# Substitutions in a minibinder against a dTTP/UTP pyrophosphatase

The target was a dTTP/UTP pyrophosphatase from Sutterellaceae, or possibly one domain of it.

Target sequence: MTSRIYLASKSPRRREILAGLGYEICLLAPEASPASAPQTDEERRPGESARSYVLRTAREKALGAIRMIEEKKLEVLPVVSADTTVVFGETILRKPQSVEEELRFLELLSGKTHVVRTAVAVGTTEENLETVISESRVTFCTMTDSMMKLYAGTDEPYDKAGGYAVQGLAGAFITHIEGSYSGIVGLPVFETVELLSHFGRGLESLTAP

The site was a mostly helical patch, with hydrophobic Met147, Leu150, Tyr151, Leu169, Ala172 and Phe173 alongside Ser146, Lys149, Gly153, Asp155 and the loop residues Thr144 and Thr154. The binder, a 73-residue miniprotein, faced it with helices 2 and 3.

Starting binder: MKPSEYAKQFTPEERRKMARRAHTMYFRMALREAARTDDPEEIERLFEKYLEKAEQAVRDKGMAYLLGEEDEQ

Modelled complex:
């Protein structure tokens, strides 16, 4: 089938985006592989920018999946991987581990514009792997202490990079977006489908029942 | 029923979920009322009001486990 791909990501949001477009997502076995093991996702190299970090992470996830497919002689299909960072300056805001950390994120982002980068890698081999980066800017209103505390008490922040969901309650604090909405959610649709088209999985291959 | 006795009816995970649902409900109420005004001071008062209600609901139900805090005994 021309809609079949692998997704080298555990993100429910990325799976939902791809499935909603009509892709059949073939999951790789949940082994202790680099693609399924988050062992090095926090290891930014000395001198490595946040931009280079997210690109390298997306590439490494895809390469891990490609090696697994080759080693286990699985069906050859395009692999999609992605990685998202929420960045203010050079500070990467990961998933907050506590209310206190979430409040620190909200204090940092309040009244400011920050950057969300999502890198996507698509390929079937190491040699044909293609990458793209989607960069968006998100501006928060100035938040009061009560707004921050009430939001941090909800369940929305704790499984999201940056401690917020653009598509959720935090939309009430966002005054401006420049870039890709789907990229901010976790997978930039235009760029992902464009890369997939180079592997026979373009949008035209999906729009016929 | 005392708050600590009510809390014993639920697992710590269930209590945290209840506290989070209360905060979500009051956040939505704050947004609905705030939509009626452009006055920044009134908006602040609304969020203060609903934060207090969320925290009171947690205390009344013995659900002081919001975000890792221990239940009051």
């Amino acid at each position: 089938m021309t809609s079949r791909i692998y997704l080298a990501s555990k993100s429910p949001r990325r799976r939902e985006i791809l499935a909603g477009l009509g892709y059949e997502i073939c999951l790789l076995a949940p082994e202790a592989s680099p693609a399924s093991a988050p062992q090095t996702d926090e290891e930014r190299r000395p001198g490595e920018s946040a931009r280079s970090y997210v690109l390298r992470t997306a590439r490494e996830k895809a390469l891990g999946a490609i090696r697994m497919i080759e080693e286990k002689k699985l069906e050859v299909l395009p692999v999609v991987s992605a990685d998202t960072t929420v960045v203010f300056g050079e500070t990467i805001l990961r998933k907050p581990q506590s209310v206190e950390e979430e409040l620190r994120f909200l204090e940092l982002l309040s009244g400011k514009t920050h950057v969300v980068r999502t890198a996507v890698a698509v390929g079937t081999t190491e040699e044909n792997l293609e990458t793209v980066i989607s960069e968006s800017r998100v501006t928060f209103c100035t938040m009061t202490d009560s707004m921050m505390k009430l939001y941090a008490g909800t369940d929305e922040p704790y499984d999201k990079a940056g401690g917020y969901a653009v598509q959720g309650l935090a939309g009430a604090f966002i005054t401006h977006i420049e870039g890709s909405y789907s990229g901010i959610v976790g997978l930039p649709v235009f760029e992902t489908v464009e890369l997939l088209s180079h592997f026979g999985r373009g949008l035209e291959s999906l729009t016929a029942p | 029923m005392k708050p600590s006795e009510y809390a014993k009816q639920f697992t710590p995970e269930e209590r945290r979920k209840m506290a989070r649902r209360a905060h979500t409900m009051y956040f939505r109420m704050a947004l609905r009322e705030a939509a009626r005004t452009d006055d920044p001071e009134e908006i602040e008062r609304l969020f203060e009001k609903y934060l207090e209600k969320a925290e009171q609901a947690v205390r009344d139900k013995g659900m002081a486990y919001l975000l890792g805090e221990e239940d009051e005994q």

All structures and outcomes here came from computation, with no experimental measurement. Each candidate was built on the current lead, initially the starting binder, and compared with it. Substitutions are always in the binder, and residues numbered above 73 belong to the target.

## Glu44Tyr

The predicted binding outlook for Glu44Tyr was strongly negative. Glu44, on helix 3, had rested against the target's Thr144, and with tyrosine the complex could not be modelled reliably. A bulky ring may fit poorly beside that loop.

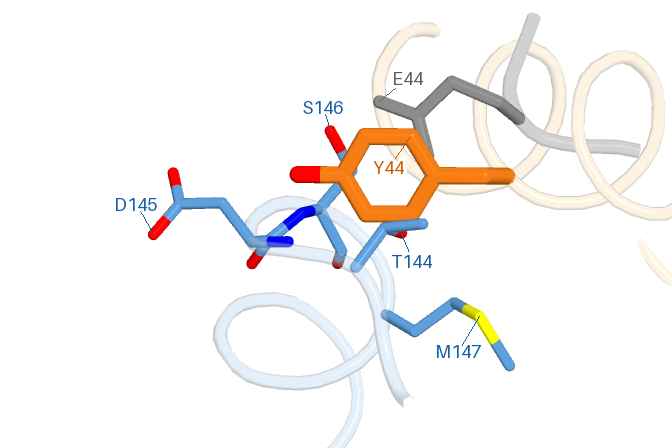
Glu44Tyr overlaid on the lead's pose near target Thr144 and Ser146, with the old side chain gray, the new one orange and target residues blue. Only one of the repeated predictions is pictured each time, with dashes for its possible hydrogen bonds; the text follows the consensus of the predictions, so the two can differ.

## Leu51Ile

Given Leu51Ile, predicted binding dropped. Leu51, on helix 3, had lain against the target's Ser146, Lys149 and Leu150, while the isoleucine candidate found no dependable placement. The two side chains are isomers, so shape was the likely problem: isoleucine branches next to the backbone and suits a helix less well.

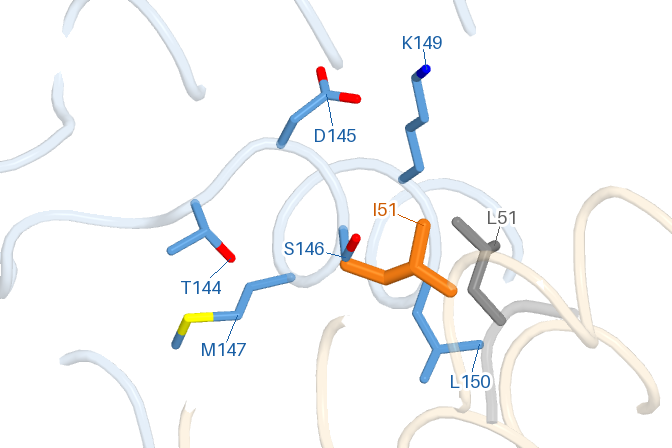
Leu51Ile overlaid on the lead's pose near target Ser146, Lys149 and Leu150.

## Arg28Leu, Glu48Thr and Leu67Phe

The candidate with Arg28Leu, Glu48Thr and Leu67Phe was modelled as a far looser binder than the current lead. Arg28 had only grazed Leu169 and Glu48 only Ser146, while Leu67, on helix 4, had no persistent target contact. Such marginal contacts did not explain why the docking became uncertain.

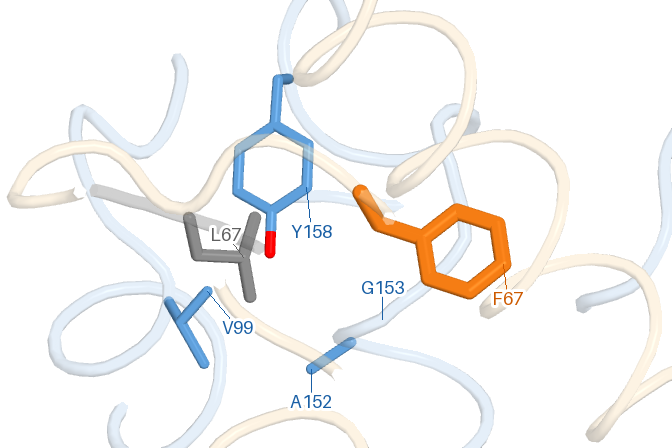
Leu67Phe overlaid on the lead's pose, with target Ala152, Gly153 and Tyr158.

## His23Leu

For His23Leu, the computed outlook was decidedly unfavorable. His23, on helix 2, had covered Leu150, Gly153 and Thr154, and leucine left no trustworthy complex. Glycine leaves the target's backbone exposed, and a flat ring probably lies on such a surface better than a branched aliphatic group.

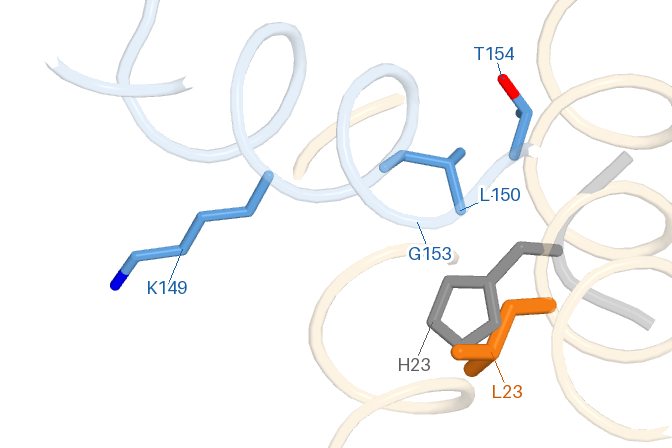
His23Leu overlaid on the lead's pose near target Leu150, Gly153 and Thr154.

## Phe27Tyr, Arg28Ile and Phe47Leu

With Phe27Tyr, Arg28Ile and Phe47Leu, expected binding fell sharply. Phe27 had packed against Leu150, Tyr151 and Leu169, Phe47 against Ser146, Met147 and Leu150, and Arg28 had brushed Leu169. No reliable arrangement emerged. A buried hydroxyl at 27 or lost bulk at 47 could each have been costly, but the effects were not separable.

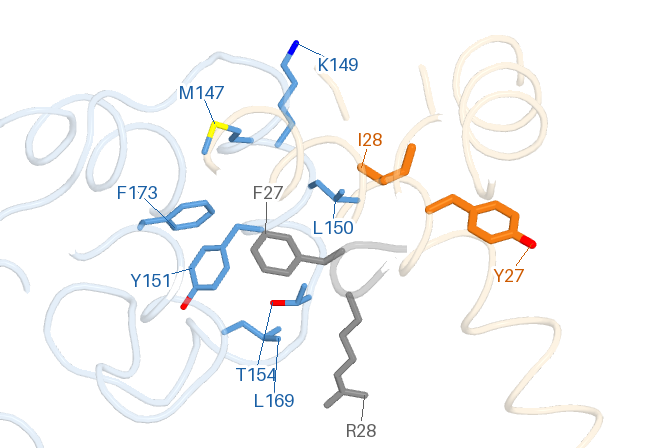
Phe27Tyr and Arg28Ile overlaid on the lead's pose near target Leu150, Tyr151 and Leu169.

## Arg20Glu, Phe27Met and Leu51Trp

Arg20Glu, Phe27Met and Leu51Trp gave a binder predicted to be tighter than the current lead. Met27 kept the phenylalanine's partners and added Phe173, perhaps because a flexible chain could follow the hydrophobic surface further. Trp51 held Lys149 and Leu150 but lost Ser146. Glu20 retained Thr154 and Asp155, gave up Tyr158, and brought its negative charge close to that of Asp155. Any of the three might have been a passenger, but all were carried forward.

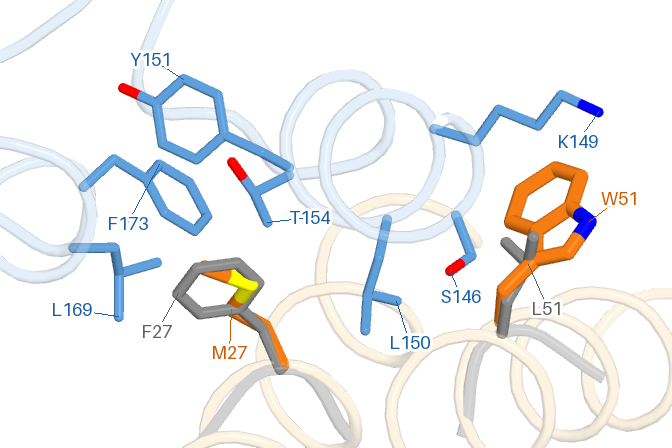
Phe27Met and Leu51Trp with target Lys149, Leu150, Leu169 and Phe173.

## Leu31Ile, Tyr50Glu and Ala54Ser

The modelled outlook for Leu31Ile, Tyr50Glu and Ala54Ser was very poor. Leu31, on helix 2, had sat against Ala172, while Tyr50 and Ala54, on helix 3, had skimmed Leu150. The candidate had no well-defined position on the target. More polar groups beside Leu150, or altered branching at 31, may have disturbed the hydrophobic packing.

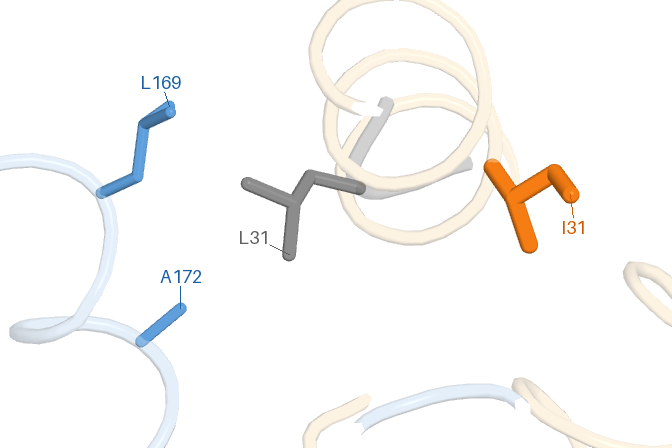
Leu31Ile overlaid on the lead's pose near target Leu169 and Ala172.

## Glu20Asp, Glu44Lys and Ala54Ile

Given Glu20Asp, Glu44Lys and Ala54Ile, predicted binding dropped steeply. Asp20 kept Thr154 and Asp155 and gained a hydrogen bond to the Asp155 backbone, though the like charges remained close. Lys44 still met Thr144, and Ile54, like the alanine, hardly reached Leu150. These contacts did not account for the loss.

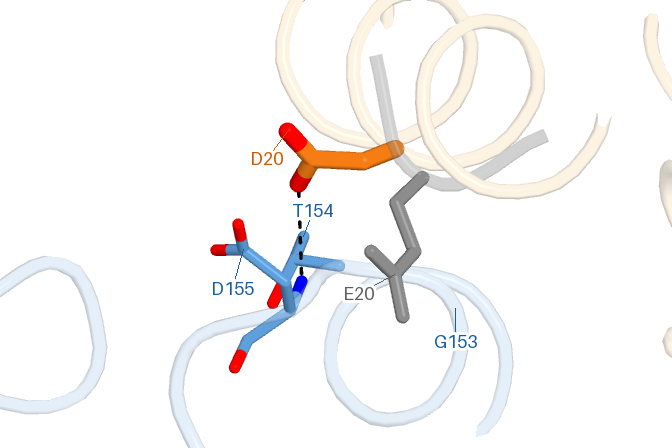
Glu20Asp beside target Gly153, Thr154 and Asp155.

## His23Tyr, Ala30Pro and Glu44Pro

The combination of His23Tyr, Ala30Pro and Glu44Pro was computed to bind far more loosely than the current lead. His23 had covered Leu150, Gly153 and Thr154, Ala30 had grazed Leu150, and Glu44 had met Thr144; now no credible complex formed. Proline lacks the amide hydrogen that helical bonding uses, so prolines in both contact helices were the likelier cause, leaving the tyrosine hard to judge.

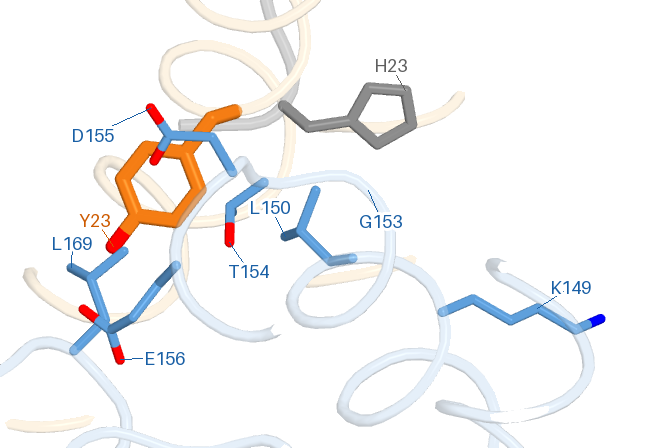
His23Tyr overlaid on the lead's pose near target Leu150, Gly153 and Thr154.

## Ala30Tyr

Ala30Tyr had a strongly negative predicted outlook. The alanine, on helix 2, had just reached Leu150, and tyrosine left the docking unresolved. A light contact need not mean spare room, and the ring probably crowded the interface or the binder's own helices.

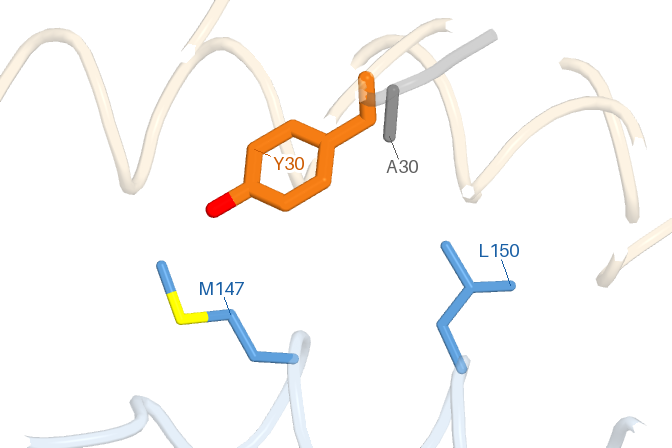
Ala30Tyr overlaid on the lead's pose near target Met147 and Leu150.

## Tyr6Phe, His23Tyr and Trp51Leu

With Tyr6Phe, His23Tyr and Trp51Leu, predicted binding rose. Tyr23 covered the same Leu150, Gly153 and Thr154 as histidine, with a broader ring. The restored Leu51 regained Ser146 while keeping Lys149 and Leu150, and the binder's Glu48 also settled against Ser146. Position 6, on helix 1, made no lasting target contact either way. Credit could not be divided, and all three entered the current lead.

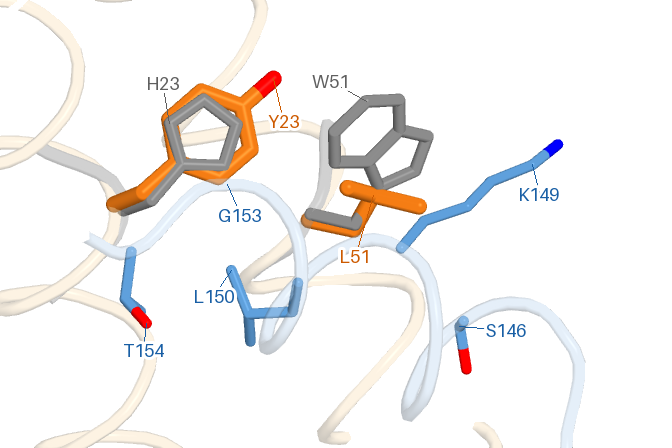
His23Tyr and Trp51Leu with target Ser146, Leu150, Gly153 and Thr154.

## Tyr23Ser, Glu44Ala and Glu48Asp

Tyr23Ser, Glu44Ala and Glu48Asp made a binder expected to be much looser than the current lead. Ser23 hydrogen-bonded to the Leu150 backbone but packed only against Gly153. Asp48 traded packing for a hydrogen bond to Ser146, and Ala44 scarcely reached Thr144. Elsewhere, Glu20 lost Thr154, Met27 lost Leu169 and Phe47 lost Ser146. The new hydrogen bonds apparently could not repay the packing surrendered.

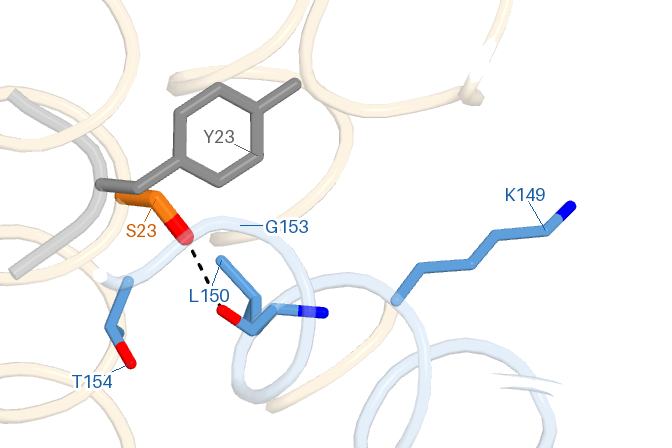
Tyr23Ser beside target Leu150, Gly153 and Thr154.

## Tyr23Asn

The computed outlook for Tyr23Asn was markedly negative. Asparagine kept Leu150, Gly153 and Thr154 as partners and added a hydrogen bond to the Leu150 backbone. Taken with the leucine and serine candidates, this suggested that a ring's flat surface mattered more here than hydrogen bonding or hydrophobicity alone.

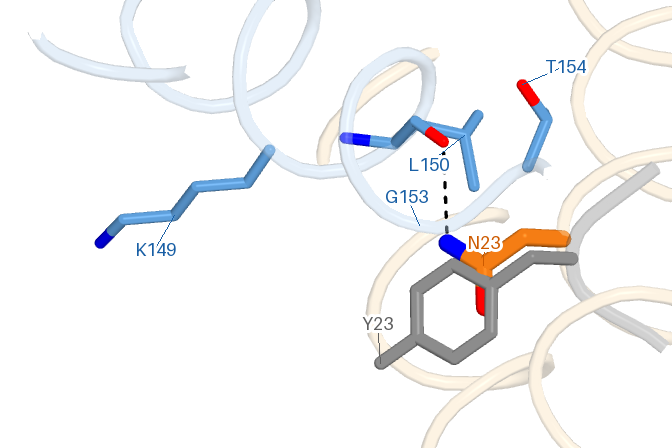
Tyr23Asn beside target Leu150, Gly153 and Thr154.

## Met63Phe

Given Met63Phe, modelled binding rose. Neither side chain at this helix 4 position made sustained contact with the target, so direct contacts offered no explanation. Phenylalanine may have steadied the binder's own fold. It was kept in the current lead.

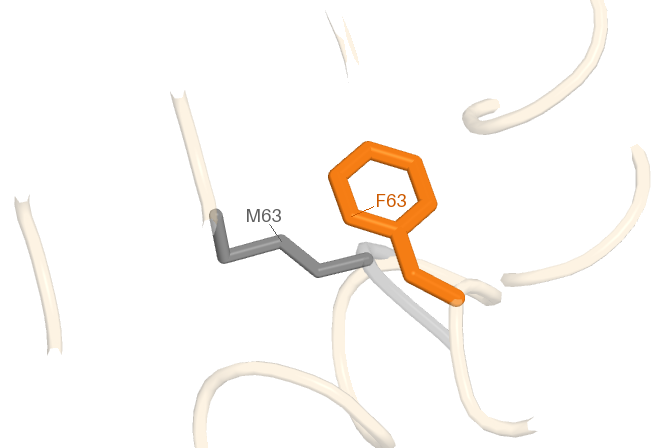
Met63Phe, with no target residue near enough to be drawn.

## Thr24His, Met27Tyr and Leu51Asp

The candidate carrying Thr24His, Met27Tyr and Leu51Asp was predicted to bind far more loosely than the current lead. Thr24 had brushed Thr154, Asp155 and Leu169; Met27 had spanned Leu150, Tyr151, Thr154, Leu169 and Phe173; and Leu51 had covered Ser146, Lys149 and Leu150. No convincing complex remained. A hydroxyl and a carboxylate plausibly suited these nonpolar seats badly, even with Lys149 nearby, though the larger histidine may also have interfered.

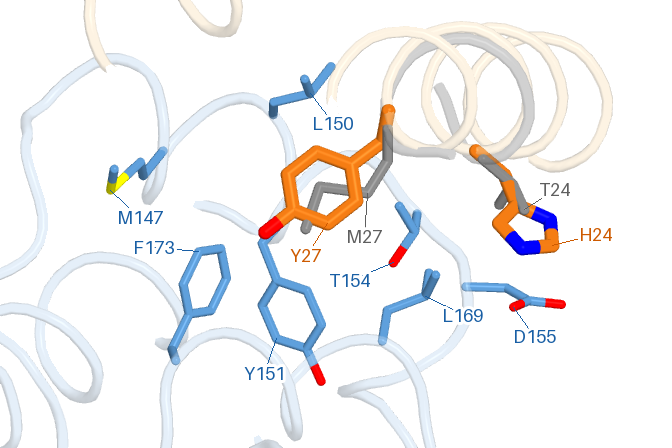
Met27Tyr and Thr24His overlaid on the lead's pose near target Leu150, Thr154, Leu169 and Phe173.

## Arg28His, Leu31Met and Phe47Leu

For Arg28His, Leu31Met and Phe47Leu, the predicted outlook was negative. His28 packed more fully against Leu169, Met31 added Leu169 to Ala172, and Thr24 closed onto Thr154. However, Leu47 kept only Met147, where phenylalanine had also reached Ser146, Leu150 and Phe173, and Met27 lost Phe173 too. Gains at the rim seemed not to offset thinner central packing.

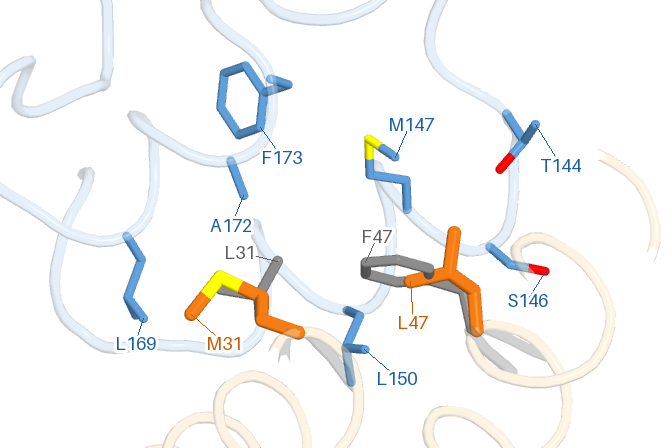
Phe47Leu and Leu31Met with target Met147, Leu150, Leu169, Ala172 and Phe173.

## Ala19Pro, Glu44Asp and Tyr50Leu

With Ala19Pro, Glu44Asp and Tyr50Leu, expected binding fell heavily. Ala19 had grazed Gly153, Glu44 had rested on Thr144 and Tyr50 had skimmed Leu150, but this candidate could not be placed with any certainty. Proline may have distorted helix 2, although the two shortened side chains could also have contributed.

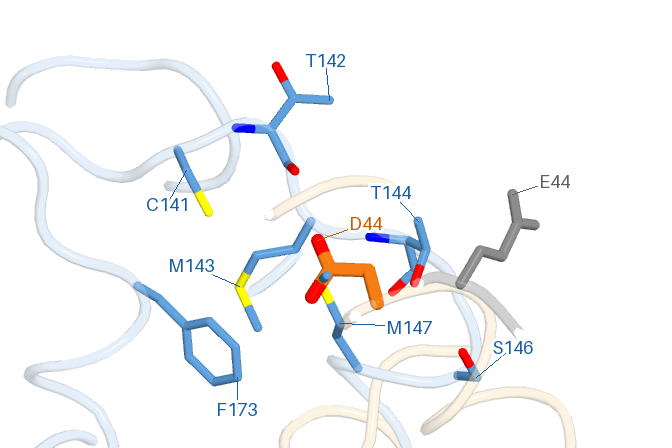
Glu44Asp overlaid on the lead's pose near target Thr144, Ser146 and Met147.

## What the target wants from a binder

The best design carried Tyr6Phe, Arg20Glu, His23Tyr, Phe27Met and Met63Phe. It was predicted to bind far better than the start, with a confidently modelled interface.

Final binder: MKPSEFAKQFTPEERRKMAERAYTMYMRMALREAARTDDPEEIERLFEKYLEKAEQAVRDKGFAYLLGEEDEQ

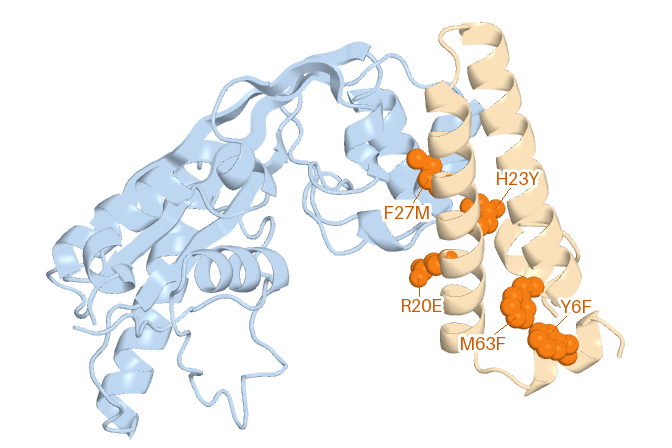
The final complex, with the target pale blue, the binder pale orange and side chains that differ from the start as orange spheres.

The predictions favored close packing around the target's Leu150, shared by four binder positions. They pointed to a flat ring at 23, over Gly153 and Thr154; a nonpolar chain such as methionine at 27, reaching Tyr151, Leu169 and Phe173; phenylalanine at 47, across Met147 and Phe173; and leucine at 51, beside Ser146 and Lys149. The preferences at 27 and 47 rested on combined substitutions and were less certain.

At the edges, the favored design kept Leu31 on Ala172, Glu44 on Thr144 and a small Ala30. Glu20 was tolerated near Asp155 but never shown to help by itself, whereas Phe63 improved predicted binding without steadily touching the target.

The models argued against tyrosine at 30 or 44, isoleucine at 51 and leucine or asparagine at 23. More tentatively, they disfavored prolines in the contact helices, polar groups at 27 or 51, and giving up packed surface to gain a hydrogen bond.